Nanobody substitutions at a helix and loop site on bovine hexosaminidase D

A glutamate on a helix of bovine hexosaminidase D (HEXD) marked one edge of the site examined here. Beside it lay the end of another helix and a loop containing proline and alanine, and a 122-residue nanobody was placed across all three. All structures and binding outcomes below came from computer prediction, and none was measured.

The HEXD target sequence: MRLVHLDLKGAPPKVCYLSEIFPLFRALGANGILIEYEDMFPYEGHLRLLRAKHAYSPSEIKEILHLATLNELEVIPLVQTFGHMEFVLKHEALAHLREVARFPNTLNPHKEESLALVTAMIDQVMELHPGARWFHVGCDEVYYLGEGETSRQWLQQEPNSKAKLCLSHMEAVASHMRARYPTTTPLMWDDMLRDIPEDQLSGSRVPQLVEPVLWDYGADLDLHGKALLVEKYRKSGFSWLWAASAFKGATGVNQSLTPIEHHLRNHLQWLQVAGSVPADTLRGIILTGWQRYDHFSVLCELLPVGIPSLAVCLQALLHGDFAENVKARVENFLGISSLEEMSFRR

The starting nanobody sequence: QVQLVESGGGLVQPGGSLRLSCAASGFTFDLYAMSWVRQPPGKGLEWVSGIHWSGRSTTYRDSVEGRFTIIRDNDKKMVYLQMTSLKTEDTAVYYCARMKYTWGDEYVFDHEGQGTQVTVSS

Folding the sequences together gives this model.
Amino acid sequence: MRLVHLDLKGAPPKVCYLSEIFPLFRALGANGILIEYEDMFPYEGHLRLLRAKHAYSPSEIKEILHLATLNELEVIPLVQTFGHMEFVLKHEALAHLREVARFPNTLNPHKEESLALVTAMIDQVMELHPGARWFHVGCDEVYYLGEGETSRQWLQQEPNSKAKLCLSHMEAVASHMRARYPTTTPLMWDDMLRDIPEDQLSGSRVPQLVEPVLWDYGADLDLHGKALLVEKYRKSGFSWLWAASAFKGATGVNQSLTPIEHHLRNHLQWLQVAGSVPADTLRGIILTGWQRYDHFSVLCELLPVGIPSLAVCLQALLHGDFAENVKARVENFLGISSLEEMSFRR
Amino acid sequence: QVQLVESGGGLVQPGGSLRLSCAASGFTFDLYAMSWVRQPPGKGLEWVSGIHWSGRSTTYRDSVEGRFTIIRDNDKKMVYLQMTSLKTEDTAVYYCARMKYTWGDEYVFDHEGQGTQVTVSS
């Protein structure tokens, strides 16, 4: 599968714009979308405070899902449940659920109310996504985990560890999903799992509950290191894995490449990783298009600016290379005479 | 030039065993997953087995799992398929293939050898 990530943070696209670009995504070779809502979901009831002023209505989400179906695009919703919780934990009524009282980014995994909150968020999103085969629960960049007062006391007791704390919360969230939505598979970003030893991963329930998403947005991947990480996850008991690349944002500090060159190279590197592992290992790749890195940051590139890069990256994935015939196909598709002219814009 | 050369095919009775070999050259062998694919008489290609570049992770078609074993030797640049409990349905030309990439059930190969005939008949 080839999924386009729609990062809604800070600025949800108009539904009429999505009606124009979903046919484009499909024509370029995508067969799904990952929708990262943050506060752009129409939360109701006791969760209404999470809802941004400009959030989609329930009818707008139903229309988006209908448009996705018309264009043969499978939809995976993303709801953060561990890190990146600023849009939740910034509110005074929920600030007691922070891992560290000063920092609103990480949910306290020790509180029964913490699990109740994120499961209620999942349940409201699933109400509008009842046929979802996958649901992404985030769990990336869980900063300051283990530094809260309760965590410090808990970590003093043998055999407790930060890895055990992390896996325990991941297991609790994934177990809720599996129990309530047995045909839906949870996805998680893999960054918090990467340094956990194989025996500790296999000793937890997480590998039987989730499919991890291995993300790396660099122009140069450690190809053997990625293939070894894939092997470690498979031996730990994960049945399927996902890759994640970037078509927009996340270019890092390397300035020897233009943004499009950087993203193209990132995708060609992921193709090499996909050629190093056997069949029935990688379920697909998610092309990420970051709009805002965290809740309090300013906006990055808006989606329309990223369309040329997305076209290059999707066509490279679809054809397995970026030779002159593939390059010419993208140039025709975009109505331009040379991709080099676009590499120097913005 | 990428070259893949299969050998070890032949005629066997049902329940018999064979070991296929594939000699690889002309590329960085330890960067690629390798596969066996087969073409039964009058049918299209079907994937049989795959192996990770390190040799530690393997996958099999359901109909051969438990009977076939894929092995690689990165020092010798060799891939093997150990076949046991052979059935008449296993009759095919067997090809060694280099994985270009794989996503889900999509298998894309960029190079394969000439093939080796396996015939299982009583």
């Amino acid at each position: 599968m080839r999924l386009v990530h729609l990062d809604l943070k800070g600025a949800p696209p108009k539904v009429c714009y999505l009606s124009e670009i979903f046919p484009l995504f499909r024509a370029l070779g995508a067969n799904g979308i990952l929708i990262e809502y943050e506060d752009m979901f129409p939360y109701e009831g006791h969760l209404r405070l999470l809802r941004a002023k400009h959030a989609y209505s329930p009818s707008e989400i139903k229309e988006i899902l209908h448009l996705a179906t018309l264009n043969e695009l499978e939809v995976i919703p993303l709801v953060q449940t561990f890190g990146h919780m600023e849009f939740v934990l910034k509110h005074e009524a929920l600030a007691h659920l922070r891992e560290v009282a000063r920092f609103p980014n990480t949910l306290n995994p020790h509180k029964e109310e913490s699990l109740a909150l994120v499961t209620a968020m999942i349940d409201q999103v699933m109400e509008l996504h009842p046929g979802a085969r996958w649901f992404h629960v985030g769990c990336d960049e869980v900063y300051y985990l283990g530094e809260g007062e309760t965590s410090r006391q808990w970590l003093q007791q043998e055999p407790n560890s930060k890895a055990k704390l992390c896996l325990s919360h991941m297991e609790a969230v994934a177990s809720h999903m599996r129990a309530r939505y047995p045909t839906t598979t949870p996805l998680m970003w893999d960054d918090m799992l990467r340094d956990i030893p194989e025996d500790q991963l296999s000793g937890s329930r997480v590998p039987q509950l989730v499919e991890p998403v291995l993300w790396d947005y660099g122009a140069d991947l450690d190809l053997h290191g990625k293939a070894l990480l894939v092997e470690k996850y498979r031996k730990s008991g994960f049945s399927w894995l996902w890759a994640a690349s970037a078509f927009k944002g996340a270019t890092g500090v390397n300035q020897s490449l233009t943004p499009i060159e950087h993203h193209l190279r990132n995708h060609l590197q992921w193709l090499q990783v996909a050629g190093s592992v056997p069949a029935d290992t990688l379920r697909g790749i998610i092309l990420t298009g970051w709009q805002r890195y965290d809740h309090f940051s300013v906006l990055c590139e808006l989606l329309p600016v990223g369309i040329p890069s997305l076209a290059v990256c999707l066509q490279a994935l679809l054809h397995g290379d970026f030779a002159e015939n593939v390059k010419a196909r993208v140039e025709n598709f975009l109505g331009i005479s040379s991709l080099e002219e676009m590499s120097f814009r913005r | 030039q990428v070259q893949l050369v299969e050998s070890g095919g032949g005629l066997v009775q049902p329940g018999g065993s064979l070991r296929l070999s594939c000699a690889a050259s002309g590329f960085t062998f330890d960067l690629y997953a390798m596969s066996w694919v087969r073409q039964p008489p009058g049918k299209g290609l079907e994937w049989v087995s795959g192996i990770h570049w390190s040799g530690r992770s393997t996958t099999y078609r359901d109909s051969v799992e438990g009977r076939f074993t894929i092995i690689r030797d990165n020092d010798k640049k060799m891939v093997y398929l150990q076949m046991t409990s052979l059935k008449t349905e296993d009759t095919a030309v067997y090809y060694c293939a280099r994985m270009k990439y794989t996503w889900g059930d999509e298998y894309v190969f960029d190079h394969e050898g000439q093939g080796t005939q396996v015939t299982v008949s009583s």

Residues were numbered sequentially along each chain rather than by an antibody scheme, making that glutamate E231. Each mutant was built from and compared with the baseline, the best design up to that point.

The first mutant, A33Y, ranked far lower than the starting design. The nanobody's alanine had rested against target S276 and V277 while its backbone hydrogen-bonded to that of G275. With tyrosine, the nanobody could not be placed with confidence. The ring was probably too large for a spot where the two backbones came so close.

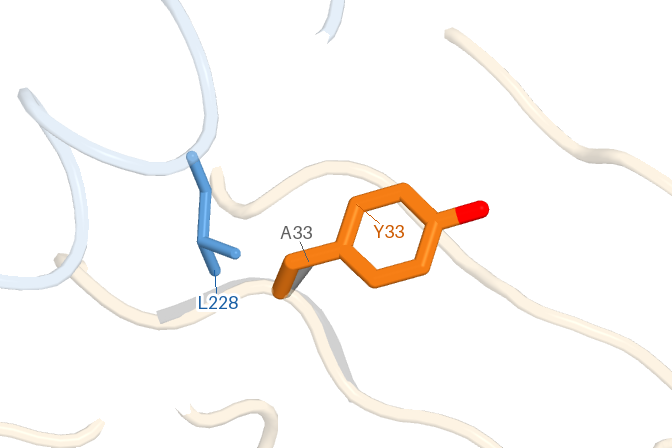
A33Y near target L228, with the earlier binder overlaid on the new placement, the old side chain in gray, the new one in orange and the target in blue. In every panel, a dashed line is a polar contact in that particular model; the description keeps to bonds found in a majority of the models.

L31N left predicted binding about the same, and the baseline stood. Leucine had leaned against H224 on a target helix, and asparagine formed a hydrogen bond to that histidine instead. Trading a nonpolar contact for a neutral polar one appeared to be an even exchange.

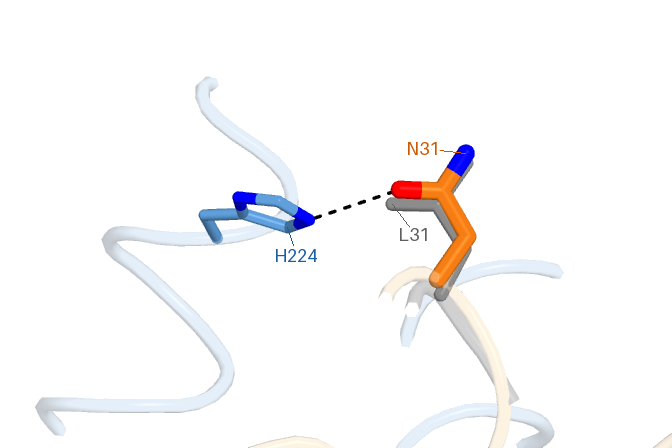
L31N beside target H224.

L31D ranked higher and became the baseline. Aspartate also replaced the leucine contact with a hydrogen bond to target H224, and binder S57 came into contact with target E231. Since asparagine had bonded to the same histidine without benefit, the bond alone did not explain the gain. A carboxylate can pair well with histidine, though that was only a possible reason.

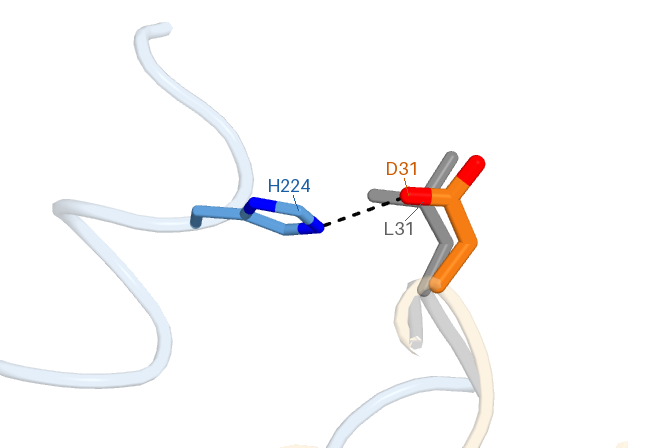
L31D beside target H224.

H52T was expected to reduce affinity and was not kept. The binder's histidine had hydrogen-bonded to the backbone of target A227 and touched A227, E231, V277 and P278. Threonine stayed against E231 and P278 and formed a hydrogen bond to E231, but no longer reached A227 or V277. Binder D30 also lost its backbone bond to target H224. New contacts elsewhere with target V277 and P278 apparently did not compensate.

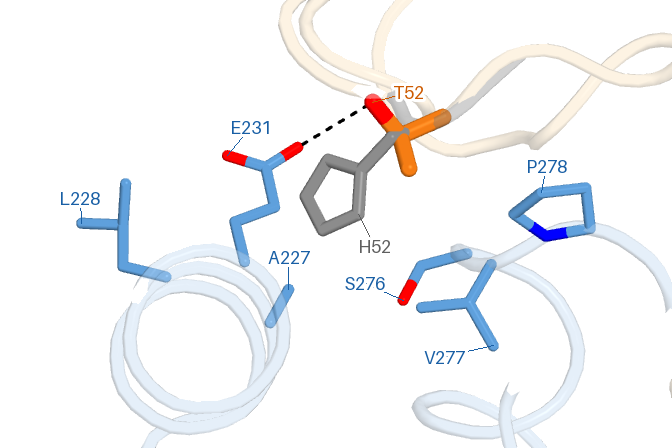
H52T among target A227, E231, V277 and P278.

Predicted binding was far weaker with K100N, so lysine stayed. In the baseline it had lain against target G320, and the mutant yielded no reliable binding arrangement. Lysine's long, flexible chain may have fitted here in a way that the short asparagine could not, but that modest contact hardly accounted for so large a drop.

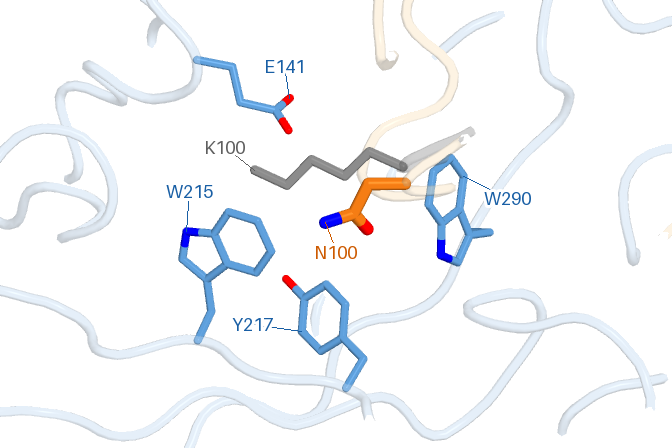
K100N with target E141, W215, Y217 and W290, the earlier binder overlaid on the new placement.

Y101F was predicted to be severely damaging and was set aside. The tyrosine had nestled against target L271, A274 and G320, and removing just its hydroxyl left the whole complex uncertain. A hydrogen bond from this residue to the backbone of target L318 suggested a role for the hydroxyl. That evidence was incomplete, because the bond appeared in the starting design but not in this baseline.

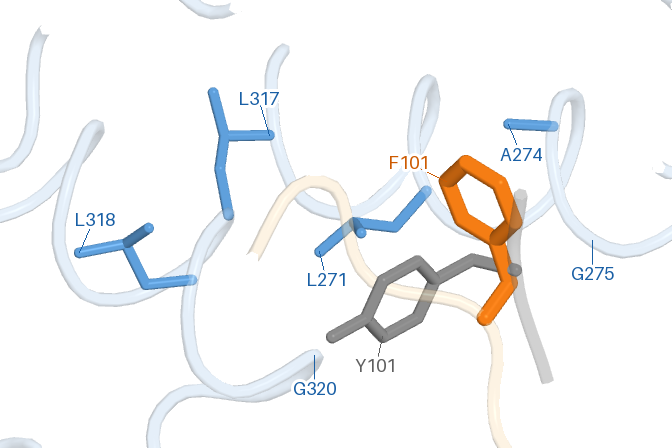
Y101F near target L271, A274, L318 and G320.

H52N was expected to enhance affinity and was carried forward alongside L31D. Asparagine gave up the histidine's broad contacts and its bond to target A227 in return for a hydrogen bond to target E231. Binder M99 and T102 gained contacts with target P278 and V277, respectively. Threonine had made those same gains and ranked lower, so the contacts did not explain the difference. Perhaps an amide met the glutamate with better geometry than threonine's shorter, branched side chain.

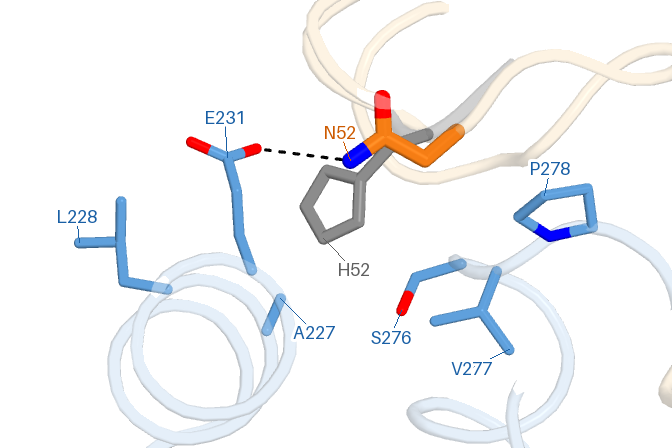
H52N among target A227, E231, V277 and P278.

R56G made little difference to the ranking, and arginine was retained. It had lain along target E231 and formed a salt bridge with it, whereas glycine only grazed target E231 and K235. Binder W53 meanwhile gained a hydrogen bond to the backbone of target A227. Either the salt bridge contributed little, as is common for exposed charge pairs, or adjustments elsewhere offset its loss.

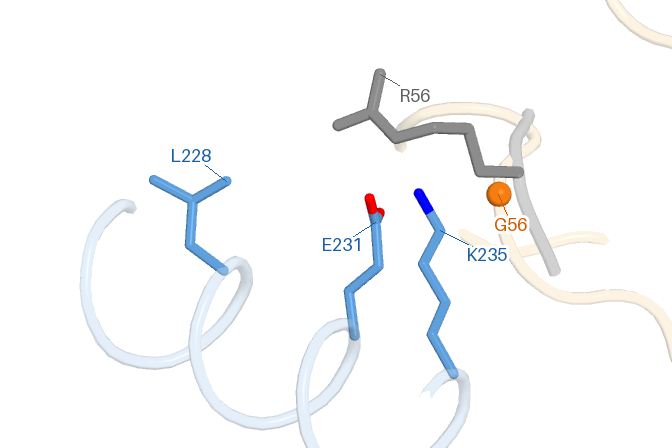
R56G near target L228, E231 and K235.

The Y101I mutant ranked far lower, leaving the baseline unchanged. Here the tyrosine had both contacted target L271, A274 and G320 and hydrogen-bonded to the L318 backbone. Isoleucine produced no trustworthy placement. Together with the phenylalanine result, this suggested that hydrophobicity was not enough and that the site favored a ring tipped with a hydroxyl.

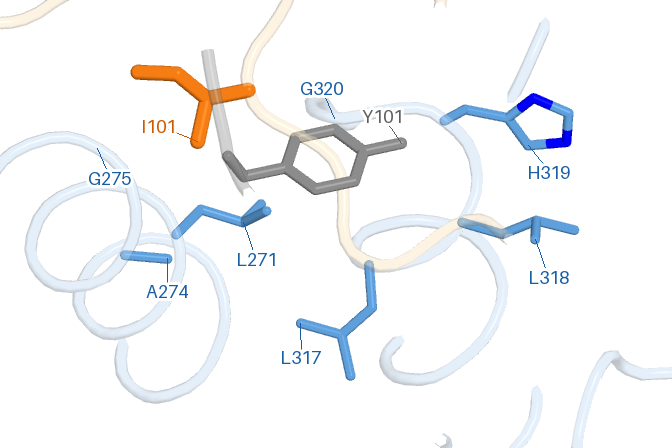
Y101I near target L271, A274, L318 and G320.

D31S was predicted to be tolerated, with no gain to displace aspartate. The hydrogen bond to target H224 disappeared, and serine merely brushed target G275 and S276. This argued against a strict need for either the bond or the negative charge, at least once the binder carried N52.

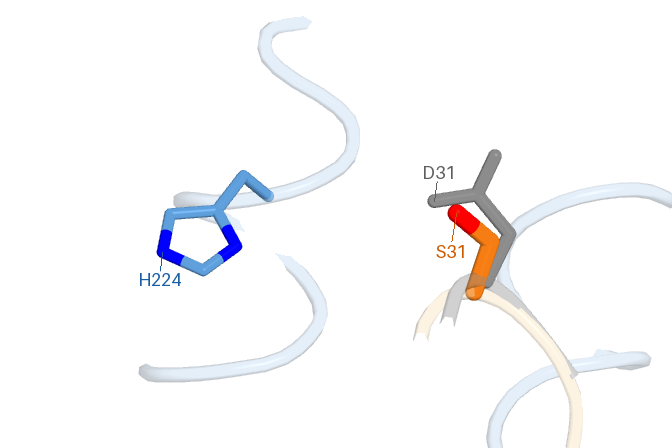
D31S beside target H224.

With T102A, predicted binding was stronger, and the substitution joined the baseline. Threonine had touched target V277 and A279 and shared a backbone hydrogen bond with A274. Alanine kept only the A279 contact, and binder Y101 drew away from target A274 and G320. In exchange, binder A33 reached target P278, while binder W47 and T59 reached target D280. The smaller side chain may have let the nanobody settle closer to this target loop.

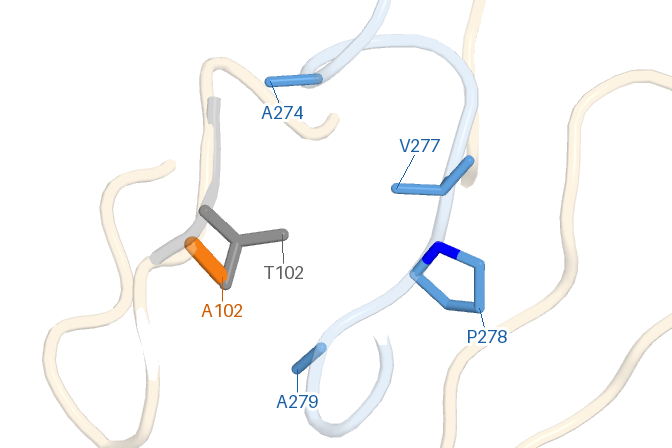
T102A with target A274, V277, P278 and A279.

S54R ranked about level with the baseline and was not adopted. Serine's hydrogen bond to target E231 gave way to an arginine salt bridge and a contact with target L228. However, binder R56 lost its own bridge to E231, and the new positive charge sat near target K235. The substitution seemed mainly to hand the glutamate from one arginine to another.

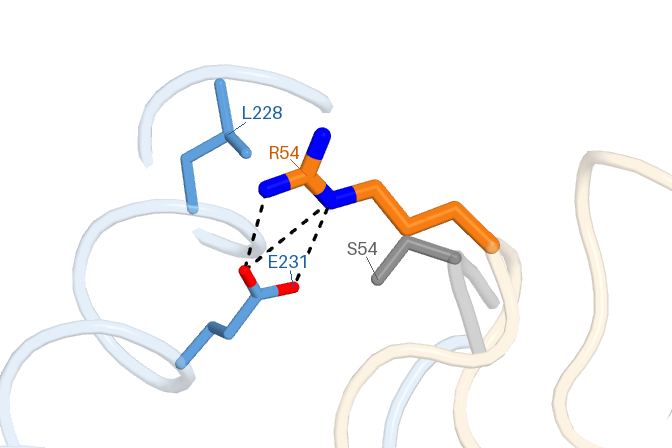
S54R beside target L228 and E231.

M99L had essentially no effect on predicted affinity, so methionine remained. It had spanned target G275, P278 and A279, while leucine touched only P278. Binder K100 lost a backbone bond to target G275, but binder T59 and Y101 regained contacts with target P278 and G320, respectively. Either nonpolar side chain appeared adequate beside the proline.

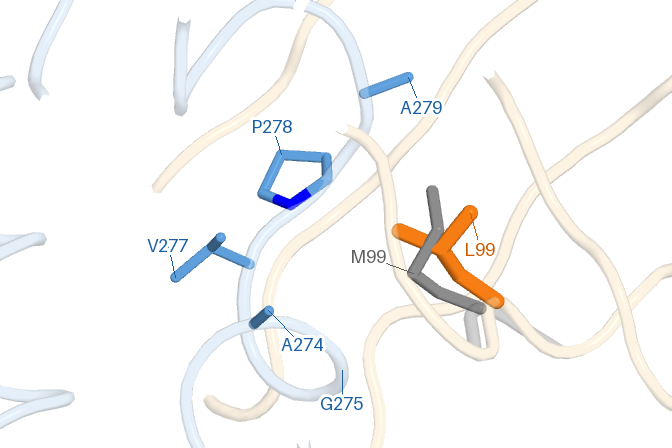
M99L near target G275, P278 and A279.

W53L ranked slightly higher and was kept. Leucine preserved tryptophan's contacts with target H224, A227 and S276, along with the backbone bond to S276, and lost only L228. Binder D31 came against target L223 and recovered a hydrogen bond to H224 that had lapsed in the baseline. Removing the bulky ring may have eased the fit along this helix, although the gain was small.

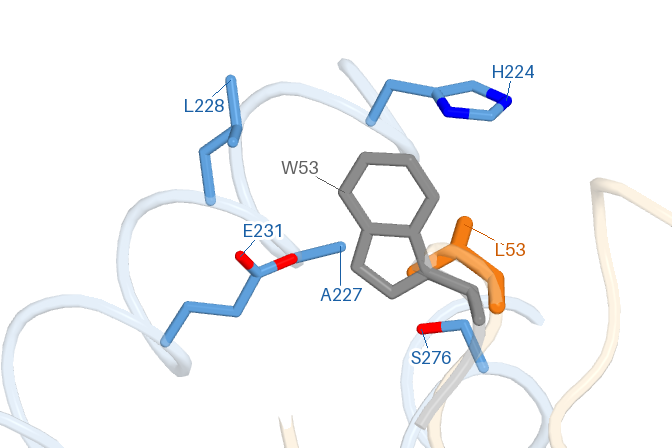
W53L among target H224, A227, L228 and S276.

The best design overall was therefore L31D+H52N+W53L+T102A. It ranked far higher than the starting nanobody, and its interface was predicted with confidence.

Its sequence: QVQLVESGGGLVQPGGSLRLSCAASGFTFDDYAMSWVRQPPGKGLEWVSGINLSGRSTTYRDSVEGRFTIIRDNDKKMVYLQMTSLKTEDTAVYYCARMKYAWGDEYVFDHEGQGTQVTVSS

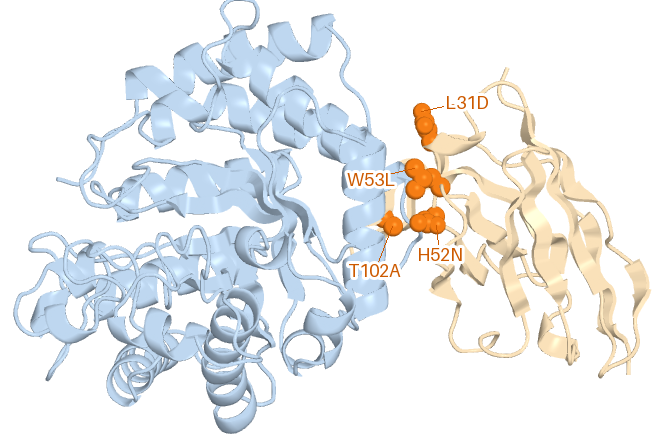
The whole final complex, with HEXD in pale blue, the nanobody in pale orange and the side chains changed by L31D+H52N+W53L+T102A as orange spheres.

Taken together, the predictions favored a binder that followed the target closely from A274 to R283. Binder A33, L53, K100 and G104 all made backbone-to-backbone hydrogen bonds with this stretch. Binder W103 lay against target A274, L282, G284 and I285, and binder E106 formed a salt bridge with target R2, but neither was varied, so their importance remained untested.

Among the binder positions that were varied, the predictions favored alanine at 33 and 102, lysine at 100 and tyrosine at 101, with methionine or leucine at 99. Facing the target helix bearing H224 and E231, they favored aspartate or serine at binder position 31, asparagine at 52 and, narrowly, leucine at 53. Salt bridges to E231 from binder position 54 or 56 offered no clear predicted advantage. The changes to avoid, by these predictions, were threonine at 52 and, above all, a bulky ring at 33, asparagine at 100 or a purely hydrophobic replacement for the tyrosine at 101.